The target is the ferrous iron transporter FeoA-like domain-containing protein.

Target sequence: MKKGIKKLSSLATGKSAVIIEFEKDDLHIKLMEMGCVPGETVKIEKIAPLGDPISIMVAGYNLSLRKTEADHIWVEEI

Starting nanobody, numbered sequentially along the chain: EVQLVESGGRLVRTGGSLRLSCAASGFTGPPYFFGWFRQAPGKEREVVAAITDNGGFPWHADSVKGRFTISRDNAKNTVYLQMNSLKPEDTAVYYCAALVIDPREGKAEMYWGQGTQVTVSS

Structure prediction before any mutation:
Amino acid sequence: MKKGIKKLSSLATGKSAVIIEFEKDDLHIKLMEMGCVPGETVKIEKIAPLGDPISIMVAGYNLSLRKTEADHIWVEEI
Amino acid sequence: EVQLVESGGRLVRTGGSLRLSCAASGFTGPPYFFGWFRQAPGKEREVVAAITDNGGFPWHADSVKGRFTISRDNAKNTVYLQMNSLKPEDTAVYYCAALVIDPREGKAEMYWGQGTQVTVSS
């Protein structure tokens, strides 16, 4: 368990966080190609009623993530 | 005609040091992000270090913290990876990558170099 960090999927709408690291699997390159890079700030814009998809603001644009994708991103809440 | 060209990879002994360079050209503006990635034989490509376009808060993976340092020279449009205290597990092809964001189009695109081989012998 990583001290002081939580999964992006656990943040409530309106919260902001900094991307700290990723689950160590093959998804992290895909996420970075979409703009979810280490050190970047993200904000939860909207969470669909069943918790999927999750709309975030990252790198100056809106990105829609599956909950499974957001589960792979570890963040530190601001 | 975006190009990223890595250089500096070679064979070094355990405990040695090496500096990789990545020269970027053909971008219409500075890339949002530069990163160094590596891929060892039979493994997934992984990010080892990253830096934003202003050189602000560089990031390093836990496996290389304290040993590797990413830096950027905006005047030369070049990003570096200083690698110290090298271990055999650092053996990999090292790739430079650059991320370009177009917020108006809602697009992100990552460009990759061809890679430079680093081999760390015992």
């Amino acid at each position: 368990m990583k001290k002081g960090i939580k999964k992006l999927s656990s943040l409530a709408t309106g919260k902001s966080a900094v991307i700290i690291e990723f689950e160590k699997d093959d998804l992290h390159i895909k996420l970075m190609e979409m703009g979810c890079v280490p050190g970047e700030t993200v904000k939860i814009e909207k969470i669909a009623p069943l918790g999927d998809p999750i709309s975030i603001m990252v790198a100056g644009y809106n990105l829609s993530l599956r909950k499974t994708e957001a589960d792979h991103i570890w963040v530190e809440e601001i | 005609e975006v190009q990223l060209v890595e250089s500096g990879g070679r064979l070094v002994r355990t405990g040695g040091s090496l500096r990789l360079s990545c020269a970027a050209s053909g971008f219409t503006g500075p890339p949002y992000f530069f990163g160094w990635f590596r891929q060892a034989p039979g493994k997934e490509r992984e990010v080892v270090a990253a830096i934003t376009d202003n050189g602000g808060f560089p990031w390093h993976a836990d496996s290389v913290k304290g040993r590797f340092t990413i830096s950027r020279d905006n005047a030369k449009n070049t990003v570096y990876l200083q690698m110290n205290s090298l271990k055999p597990e650092d053996t990999a092809v090292y790739y430079c990558a650059a991320l370009v964001i177009d917020p108006r189009e809602g697009k992100a695109e990552m460009y990759w170099g061809q890679g430079t081989q680093v081999t760390v012998s015992s």

Every structure and effect here is computed rather than measured, with outcomes drawn from comparisons of predicted interfaces.

Design 1 makes F33N in CDR1 with L99F and I101F in CDR3, and is predicted to diminish binding sharply. In the starting nanobody, which serves as the baseline, Phe33 rests on target Val37, Ile101 lies against target Ala59 and Tyr61, and Leu99 grazes the target around Gly35. The variant has no reliable placement on the target, so its contacts cannot be read. Lost hydrophobic contact and crowding by the new rings are both possible. The baseline stays.

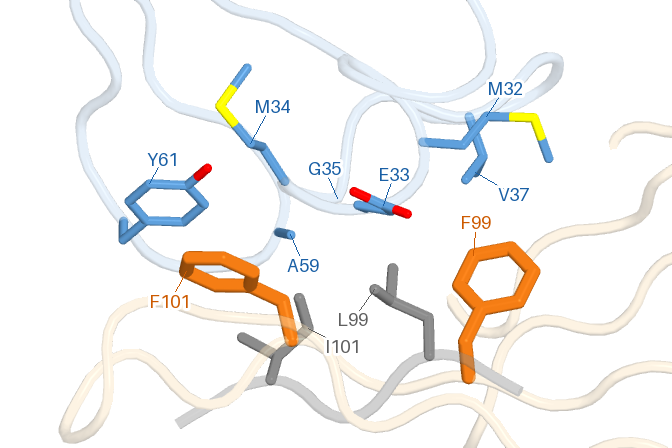
I101F and L99F near target Met32, Gly35, Val37, Ala59 and Tyr61, with old side chains gray, new ones orange and target residues blue. Only one of the repeated predictions is pictured each time, with dashes for its possible hydrogen bonds; a bond that most other predictions lack is treated as absent in the text.

Design 2 combines F33I, I101V and G106N, and predicted binding is essentially unchanged. Binder Ile33 touches target Gly35 as well as Val37, and Val101 still meets target Ala59 and Tyr61. In CDR3, Gly106 only brushes that tyrosine, whereas Asn106 leans on it and hydrogen-bonds to the backbone of target Asn62. Losses in the framework, including the backbone hydrogen bond between binder Arg45 and target His28, may offset these gains. None of the mutations is kept.

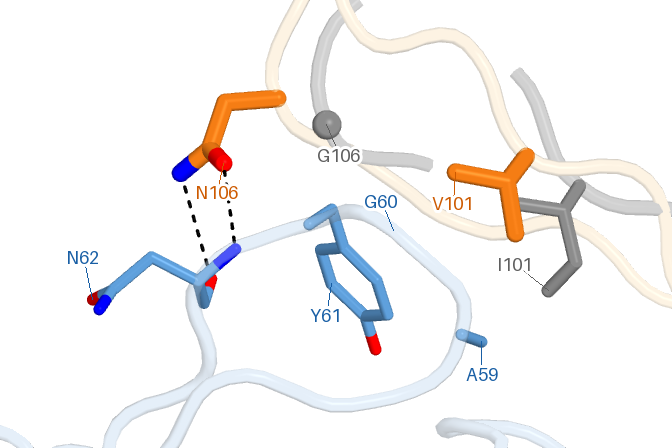
I101V and G106N beside target Ala59, Gly60, Tyr61 and Asn62.

Design 3 carries I101W, P103H and G106Y, all in CDR3, which are predicted to diminish binding greatly. Baseline Ile101 sits against target Tyr61, with Pro103 and Gly106 at the fringe of the same ring. No dependable complex emerges, perhaps because so much aromatic bulk cannot fit around one tyrosine. The baseline is unchanged.

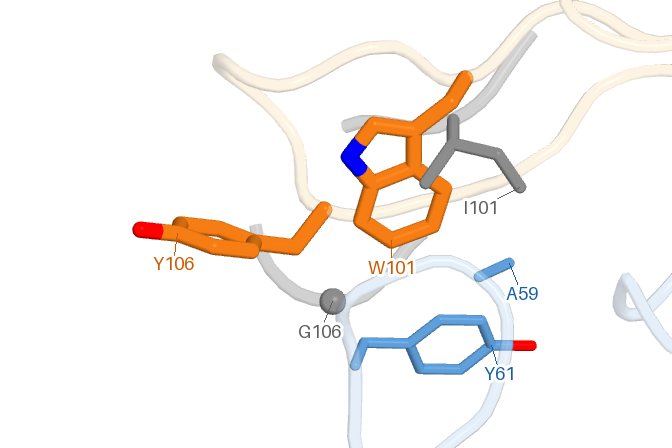
I101W and G106Y with target Ala59 and Tyr61.

Design 4 pairs Y32W in CDR1 with A108I in CDR3 and is predicted to diminish binding. Binder Trp32 covers target Glu40 and Ala59 as Tyr32 does, but loses the hydrogen bond to the glutamate. Ile108 retains the alanine's contacts with target Met34 and Tyr61. Meanwhile, binder Ile101 leaves target Tyr61, and framework Trp112 loses its hydrogen bond to target Glu33, suggesting that the larger side chains disturb the wider fit. Both mutations are dropped.

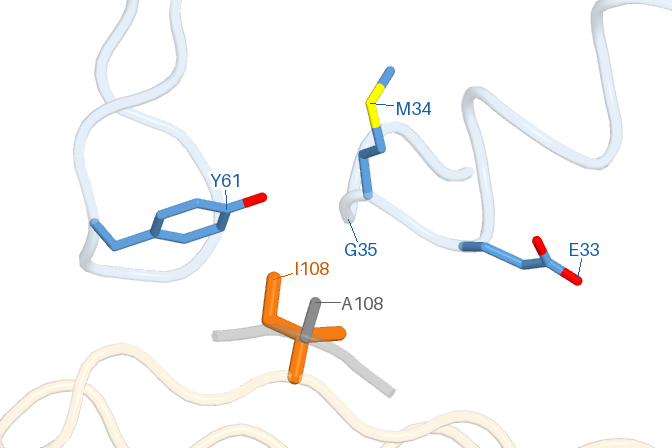
A108I among target Glu33, Met34, Gly35 and Tyr61.

In design 5, F33W, L99Y and I101P are predicted to diminish binding severely. The original side chains face a largely nonpolar surface that includes target Val37, Ala59 and Tyr61. With the variant's position uncertain, any explanation is tentative: larger rings may crowd this surface, and proline may bend CDR3 unfavorably. The starting nanobody remains the baseline.

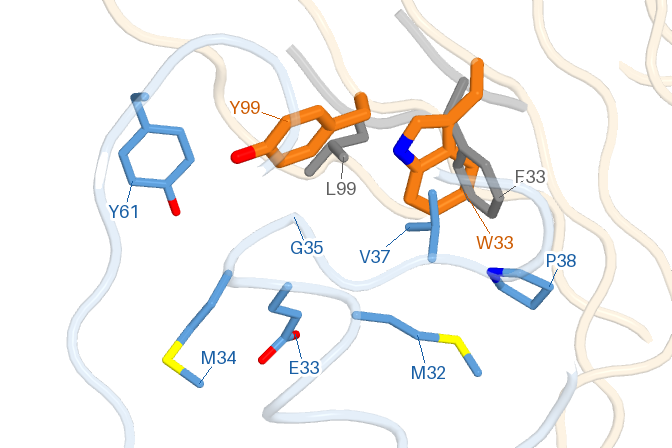
L99Y and F33W, overlaid on the earlier design's pose, near target Met32, Gly35, Val37 and Pro38.

Design 6 joins T52H in CDR2 to G106N, and the pair is predicted to boost binding. Binder Thr52 has no consistent partner, while the longer His52 reaches target Val37 and Gly39. Asn106 again hydrogen-bonds to the backbone of target Asn62, a job well suited to its amide. Both mutations add contact where there is little to lose, though their shares of the gain cannot be separated. This becomes the baseline.

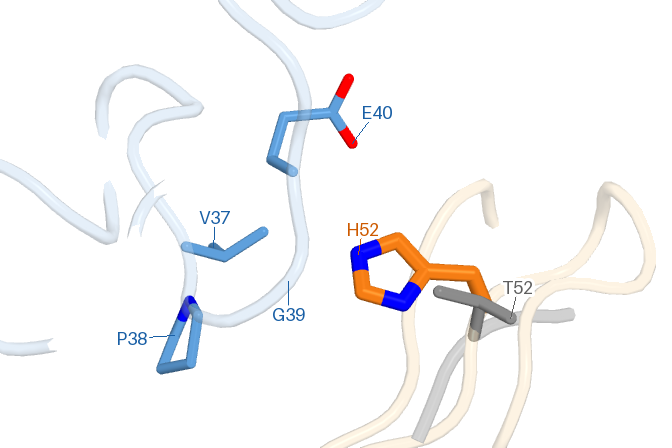
T52H beside target Val37, Pro38, Gly39 and Glu40.

Design 7 adds F33I and A108P, which are predicted to diminish binding steeply. Baseline Phe33 meets target Val37, and Ala108 nestles against target Met34 and Tyr61; the variant finds no trustworthy docking position. Since F33I is tolerated in design 2, suspicion falls on the proline, which restricts the backbone and removes its amide hydrogen. Neither is retained.

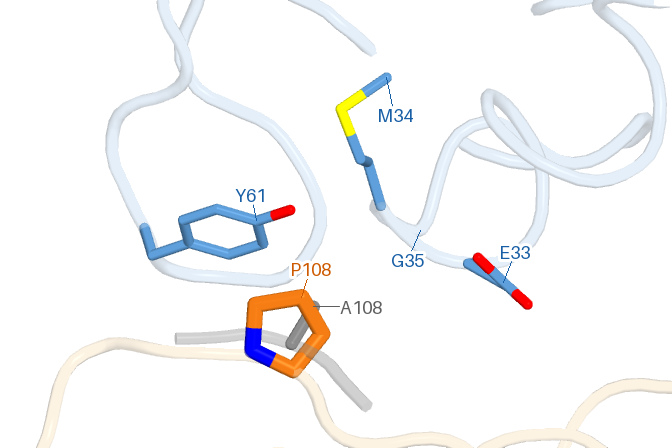
A108P near target Glu33, Met34, Gly35 and Tyr61.

With H52I and L99D, design 8 is predicted to diminish binding by a wide margin. In the baseline, His52 touches target Val37 and Gly39, and Leu99 now rests on target Gly35. The new contacts are unresolved, but burying an aspartate in place of leucine, close to target Glu33, would plausibly be costly. Design 6 stays the baseline.

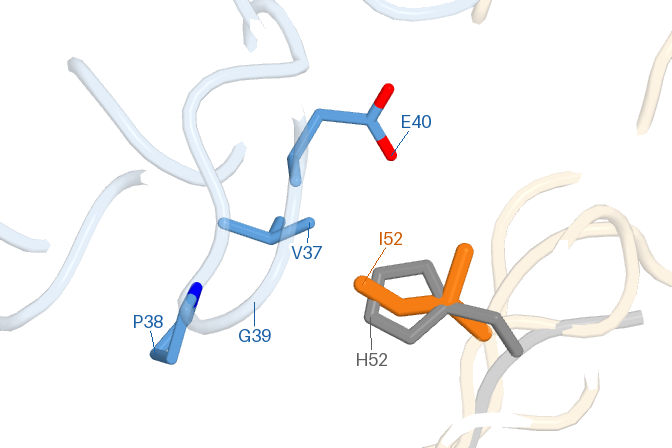
H52I, superimposed on the earlier design's pose, with target Val37, Pro38, Gly39 and Glu40.

Design 9 alters CDR3 with I101Y, N106I and K107N, and is predicted to diminish binding heavily. Binder Ile106 cannot supply asparagine's side-chain hydrogen bond to target Asn62, and Tyr101 needs more room than isoleucine beside target Ala59 and Tyr61. The replaced Lys107 only skims the target. The modelled complex is too uncertain to distinguish these effects, and the baseline holds.

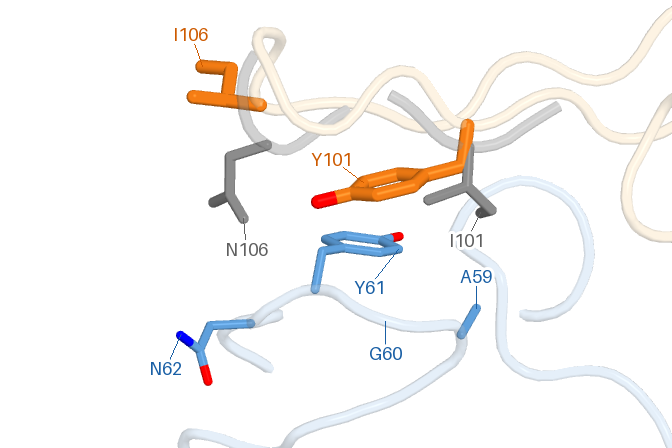
I101Y and N106I alongside target Ala59, Gly60, Tyr61 and Asn62.

The mutations of design 10, Y32F, A108S and M110L, are predicted to diminish binding greatly. Binder Phe32 lacks the hydroxyl for bonding to target Glu40, Ser108 brings a polar group to the site by target Met34, and Leu110 replaces a flexible CDR3 methionine lying on target Met32 and Glu33. Each change looks conservative, yet together they leave no credible bound arrangement. All are discarded.

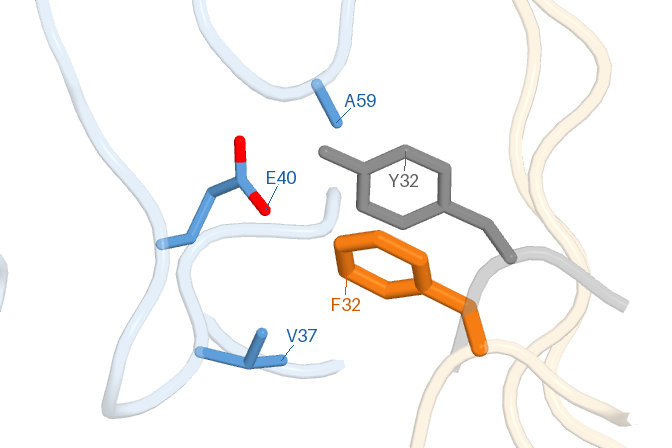
Y32F with target Val37, Glu40 and Ala59.

Design 11 introduces L99N and A108Q, and is predicted to diminish binding sharply. Polar amides replace the nonpolar side chains that meet target Gly35, Met34 and Tyr61. The variant cannot be placed reliably, but amides would probably give up water here without finding good hydrogen-bond partners. The baseline stands.

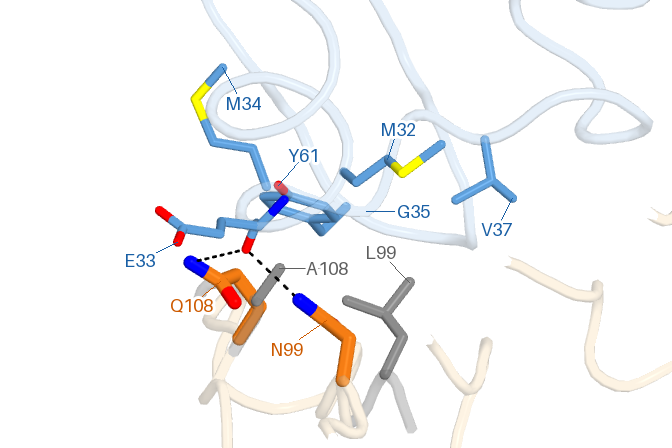
A108Q and L99N near target Met32, Met34, Gly35, Val37 and Tyr61.

In design 12, F33N and K107V are predicted to diminish binding strongly. Baseline Phe33 covers target Val37, whereas Lys107 makes only glancing contact with target Tyr61. As in design 1, a variant containing Asn33 has no well-defined binding position. A small polar residue may be a poor partner for the valine, although neither design tests it alone. Nothing is carried forward.

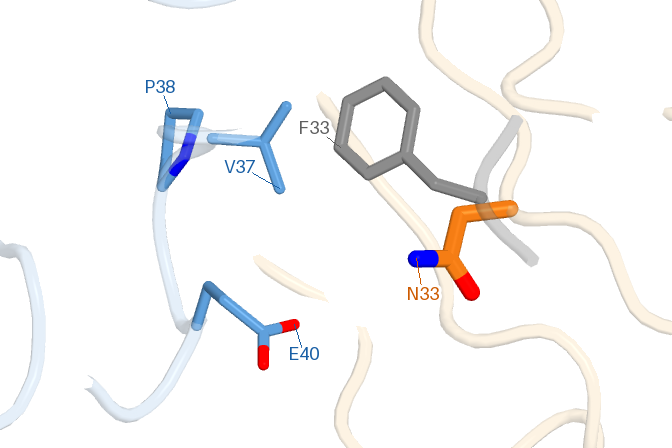
F33N, laid over the earlier design's pose, beside target Val37, Pro38 and Glu40.

Design 13 makes F33H and L99G, which are predicted to diminish binding. Binder His33 keeps target Val37 and adds Met32, but Gly99 has no side chain to reach target Gly35. Binder Tyr32 leaves target Glu40 and hydrogen-bonds to the backbones of target Met32 and Gly35, possibly using the space that leucine vacates. The hydrogen bond from binder Trp112 to target Glu33 also disappears. The new contacts apparently fail to compensate, and the baseline stays.

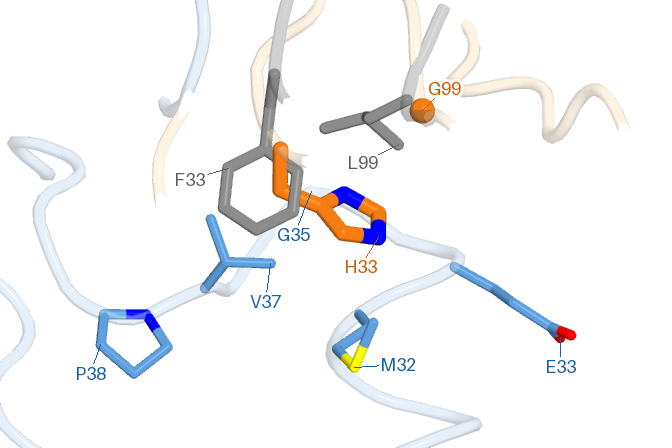
F33H and L99G among target Met32, Glu33, Gly35, Val37 and Pro38.

Design 14, with L99I and K107R, is predicted to diminish binding. Binder Ile99 loses leucine's contact with target Gly35 and only brushes Met32 and Val37, while Arg107 stays as peripheral as the lysine. Binder Phe33 and His52 pick up target Met32 and Glu40, respectively, but the hydrogen bond from Trp112 to target Glu33 is lost. Shape may therefore matter at position 99 as well as hydrophobicity. Design 6 remains the baseline.

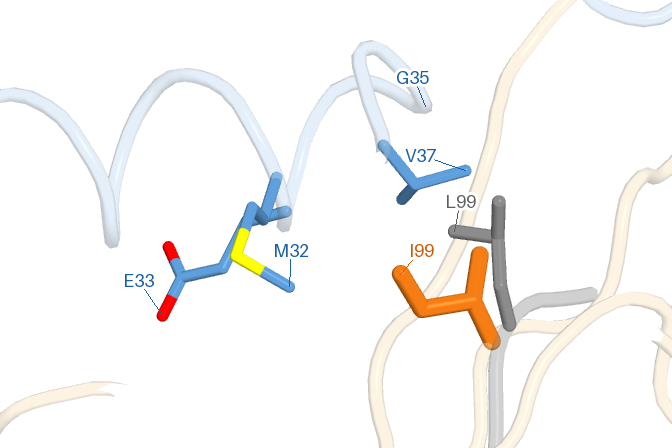
L99I facing target Met32, Glu33, Gly35 and Val37.

Design 15 brings together F33I, F57V in CDR2 and E105L in CDR3, and is predicted to boost binding. Binder Ile33 preserves the nonpolar contact with target Val37 and extends to Glu40. Binder His52 shifts from target Gly39 to Glu40, and binder Met110 releases target Met32. Positions 57 and 105 have no lasting contact with the target before or after, so the contacts do not clearly explain the gain. All three mutations enter the baseline.

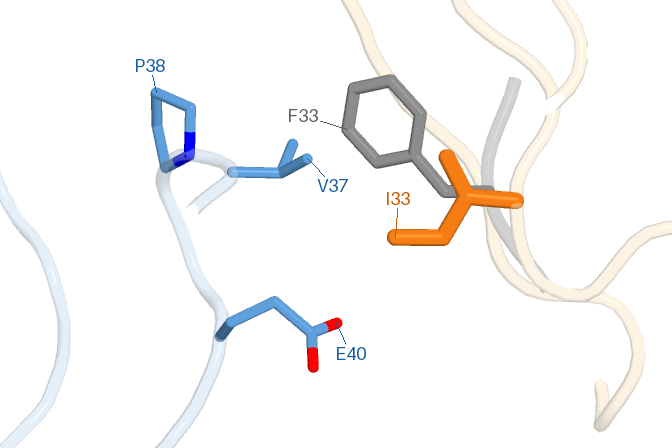
F33I next to target Val37, Pro38 and Glu40.

In design 16, A50I in CDR2 and P103L are predicted to boost binding. Binder Pro103 merely grazes target Gly60, whereas Leu103 lies against target Tyr61, whose ring suits a nonpolar partner. Ile50, like the alanine, hardly reaches target Val37. Binder Ile33 and His52 lose their packing against target Glu40, and Asn106 sits less snugly on target Asn62 while keeping its hydrogen bond. The leucine contact is a plausible source of the gain, but it is not tested alone. Both mutations are carried forward.

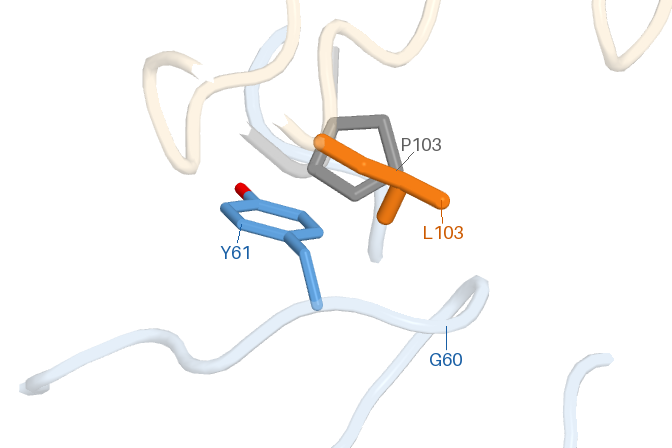
P103L with target Gly60 and Tyr61.

Design 17 tries I101Y and K107W, a combination predicted to diminish binding greatly. Binder Tyr101 keeps isoleucine's contacts with target Ala59 and Tyr61 and adds hydrogen bonds to target Glu40 and the Gly35 backbone. Trp107, like lysine, remains at the margin. Binder Met110 regains target Met32, while Ala108 loses target Met34. These contacts do not account for so large a drop, and they show that extra hydrogen bonds need not improve a prediction. Design 16 stays the baseline.

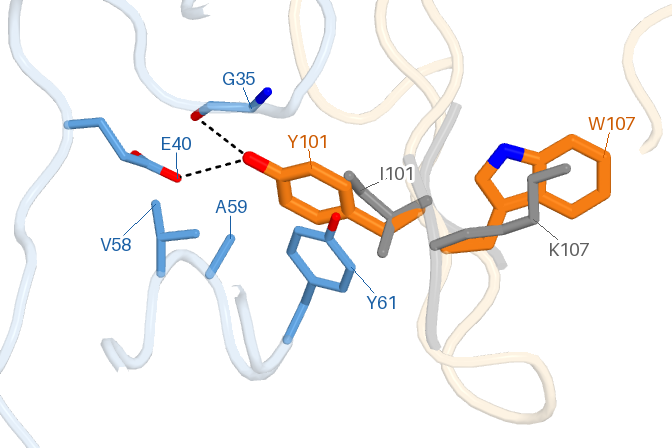
I101Y and K107W near target Gly35, Glu40, Ala59 and Tyr61.

Design 18 contains I101M, L103V and N106M, and is predicted to diminish binding severely. Binder Met101 still meets target Ala59 and Tyr61, but the shorter Val103 falls out of contact. Met106 touches target Tyr61 at the expense of the hydrogen bond to Asn62. Reach at position 103 and a polar group at 106 may both matter. The mutations are set aside.

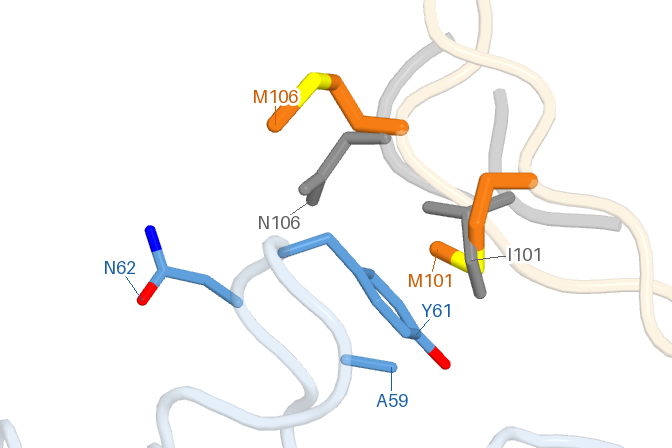
I101M and N106M beside target Ala59, Tyr61 and Asn62.

For design 19, L99I and L103G are predicted to diminish binding steeply. Binder Ile99 again misses target Gly35, and Gly103 gives up target Tyr61, although binder Asn106 now touches that ring. The drop is larger than in design 14, which also carries L99I, consistent with a role for Leu103, though the backgrounds differ. The baseline is retained.

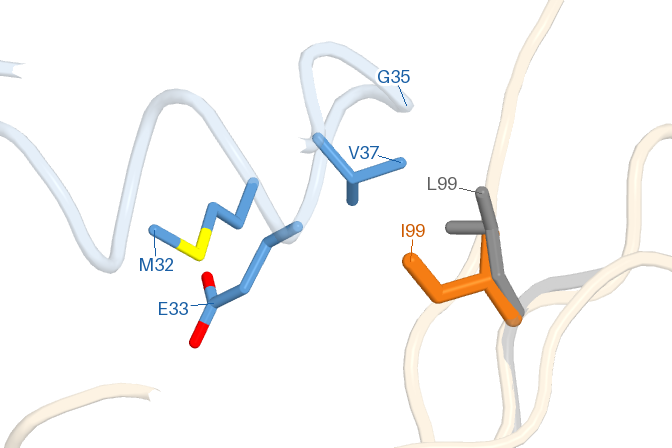
L99I with target Met32, Glu33, Gly35 and Val37.

The best overall is design 16, which carries F33I, A50I, T52H, F57V, P103L, E105L and G106N and is predicted to bind far better than the starting nanobody.

Final sequence: EVQLVESGGRLVRTGGSLRLSCAASGFTGPPYIFGWFRQAPGKEREVVAIIHDNGGVPWHADSVKGRFTISRDNAKNTVYLQMNSLKPEDTAVYYCAALVIDLRLNKAEMYWGQGTQVTVSS

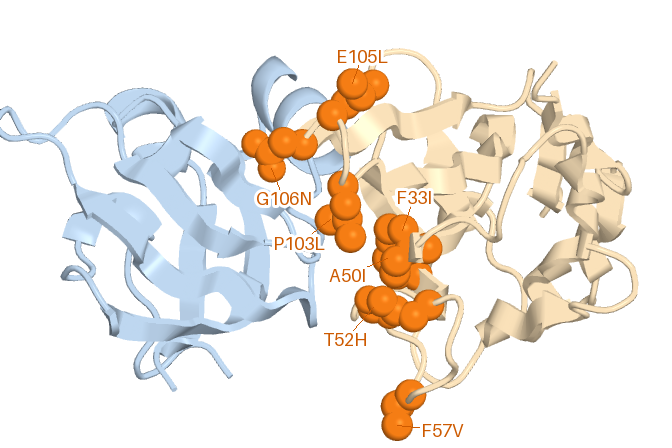
The whole final complex, with the target pale blue, the binder pale orange and side chains that differ from the start as orange spheres.

The predictions favor a binder that fits nonpolar side chains of moderate size to two neighboring patches. Around target Tyr61, these are Ile101, a leucine at 103 long enough to reach the ring, and a small Ala108 that also meets target Met34. Over target Gly35 and Val37, they are Leu99 and a hydrophobic residue at 33, either isoleucine or phenylalanine. Binder Phe37, Arg45, Val47, Trp59 and Trp112, none of them mutated, join Met110 in covering target Pro38 and the helical surface from His28 to Glu33.

The favored polar groups each have a specific partner: binder Tyr32 and His52 hydrogen-bond to target Glu40, binder Asn106 to the backbone of target Asn62, and binder Trp112 to target Glu33. Ile50, Val57 and Leu105 arrive in improved designs but have no clear interface role.

The predictions disfavor designs with aromatic bulk at binder position 101, any tested replacement of Tyr32, Leu99 or Ala108, a polar residue at 33, valine or glycine at 103, or a large hydrophobic residue at 106. Because the mutations always come in groups, these preferences are inferred from combinations. Overall, predicted binding gains most when the close nonpolar fit is preserved and new contacts come from loop positions that previously contribute little.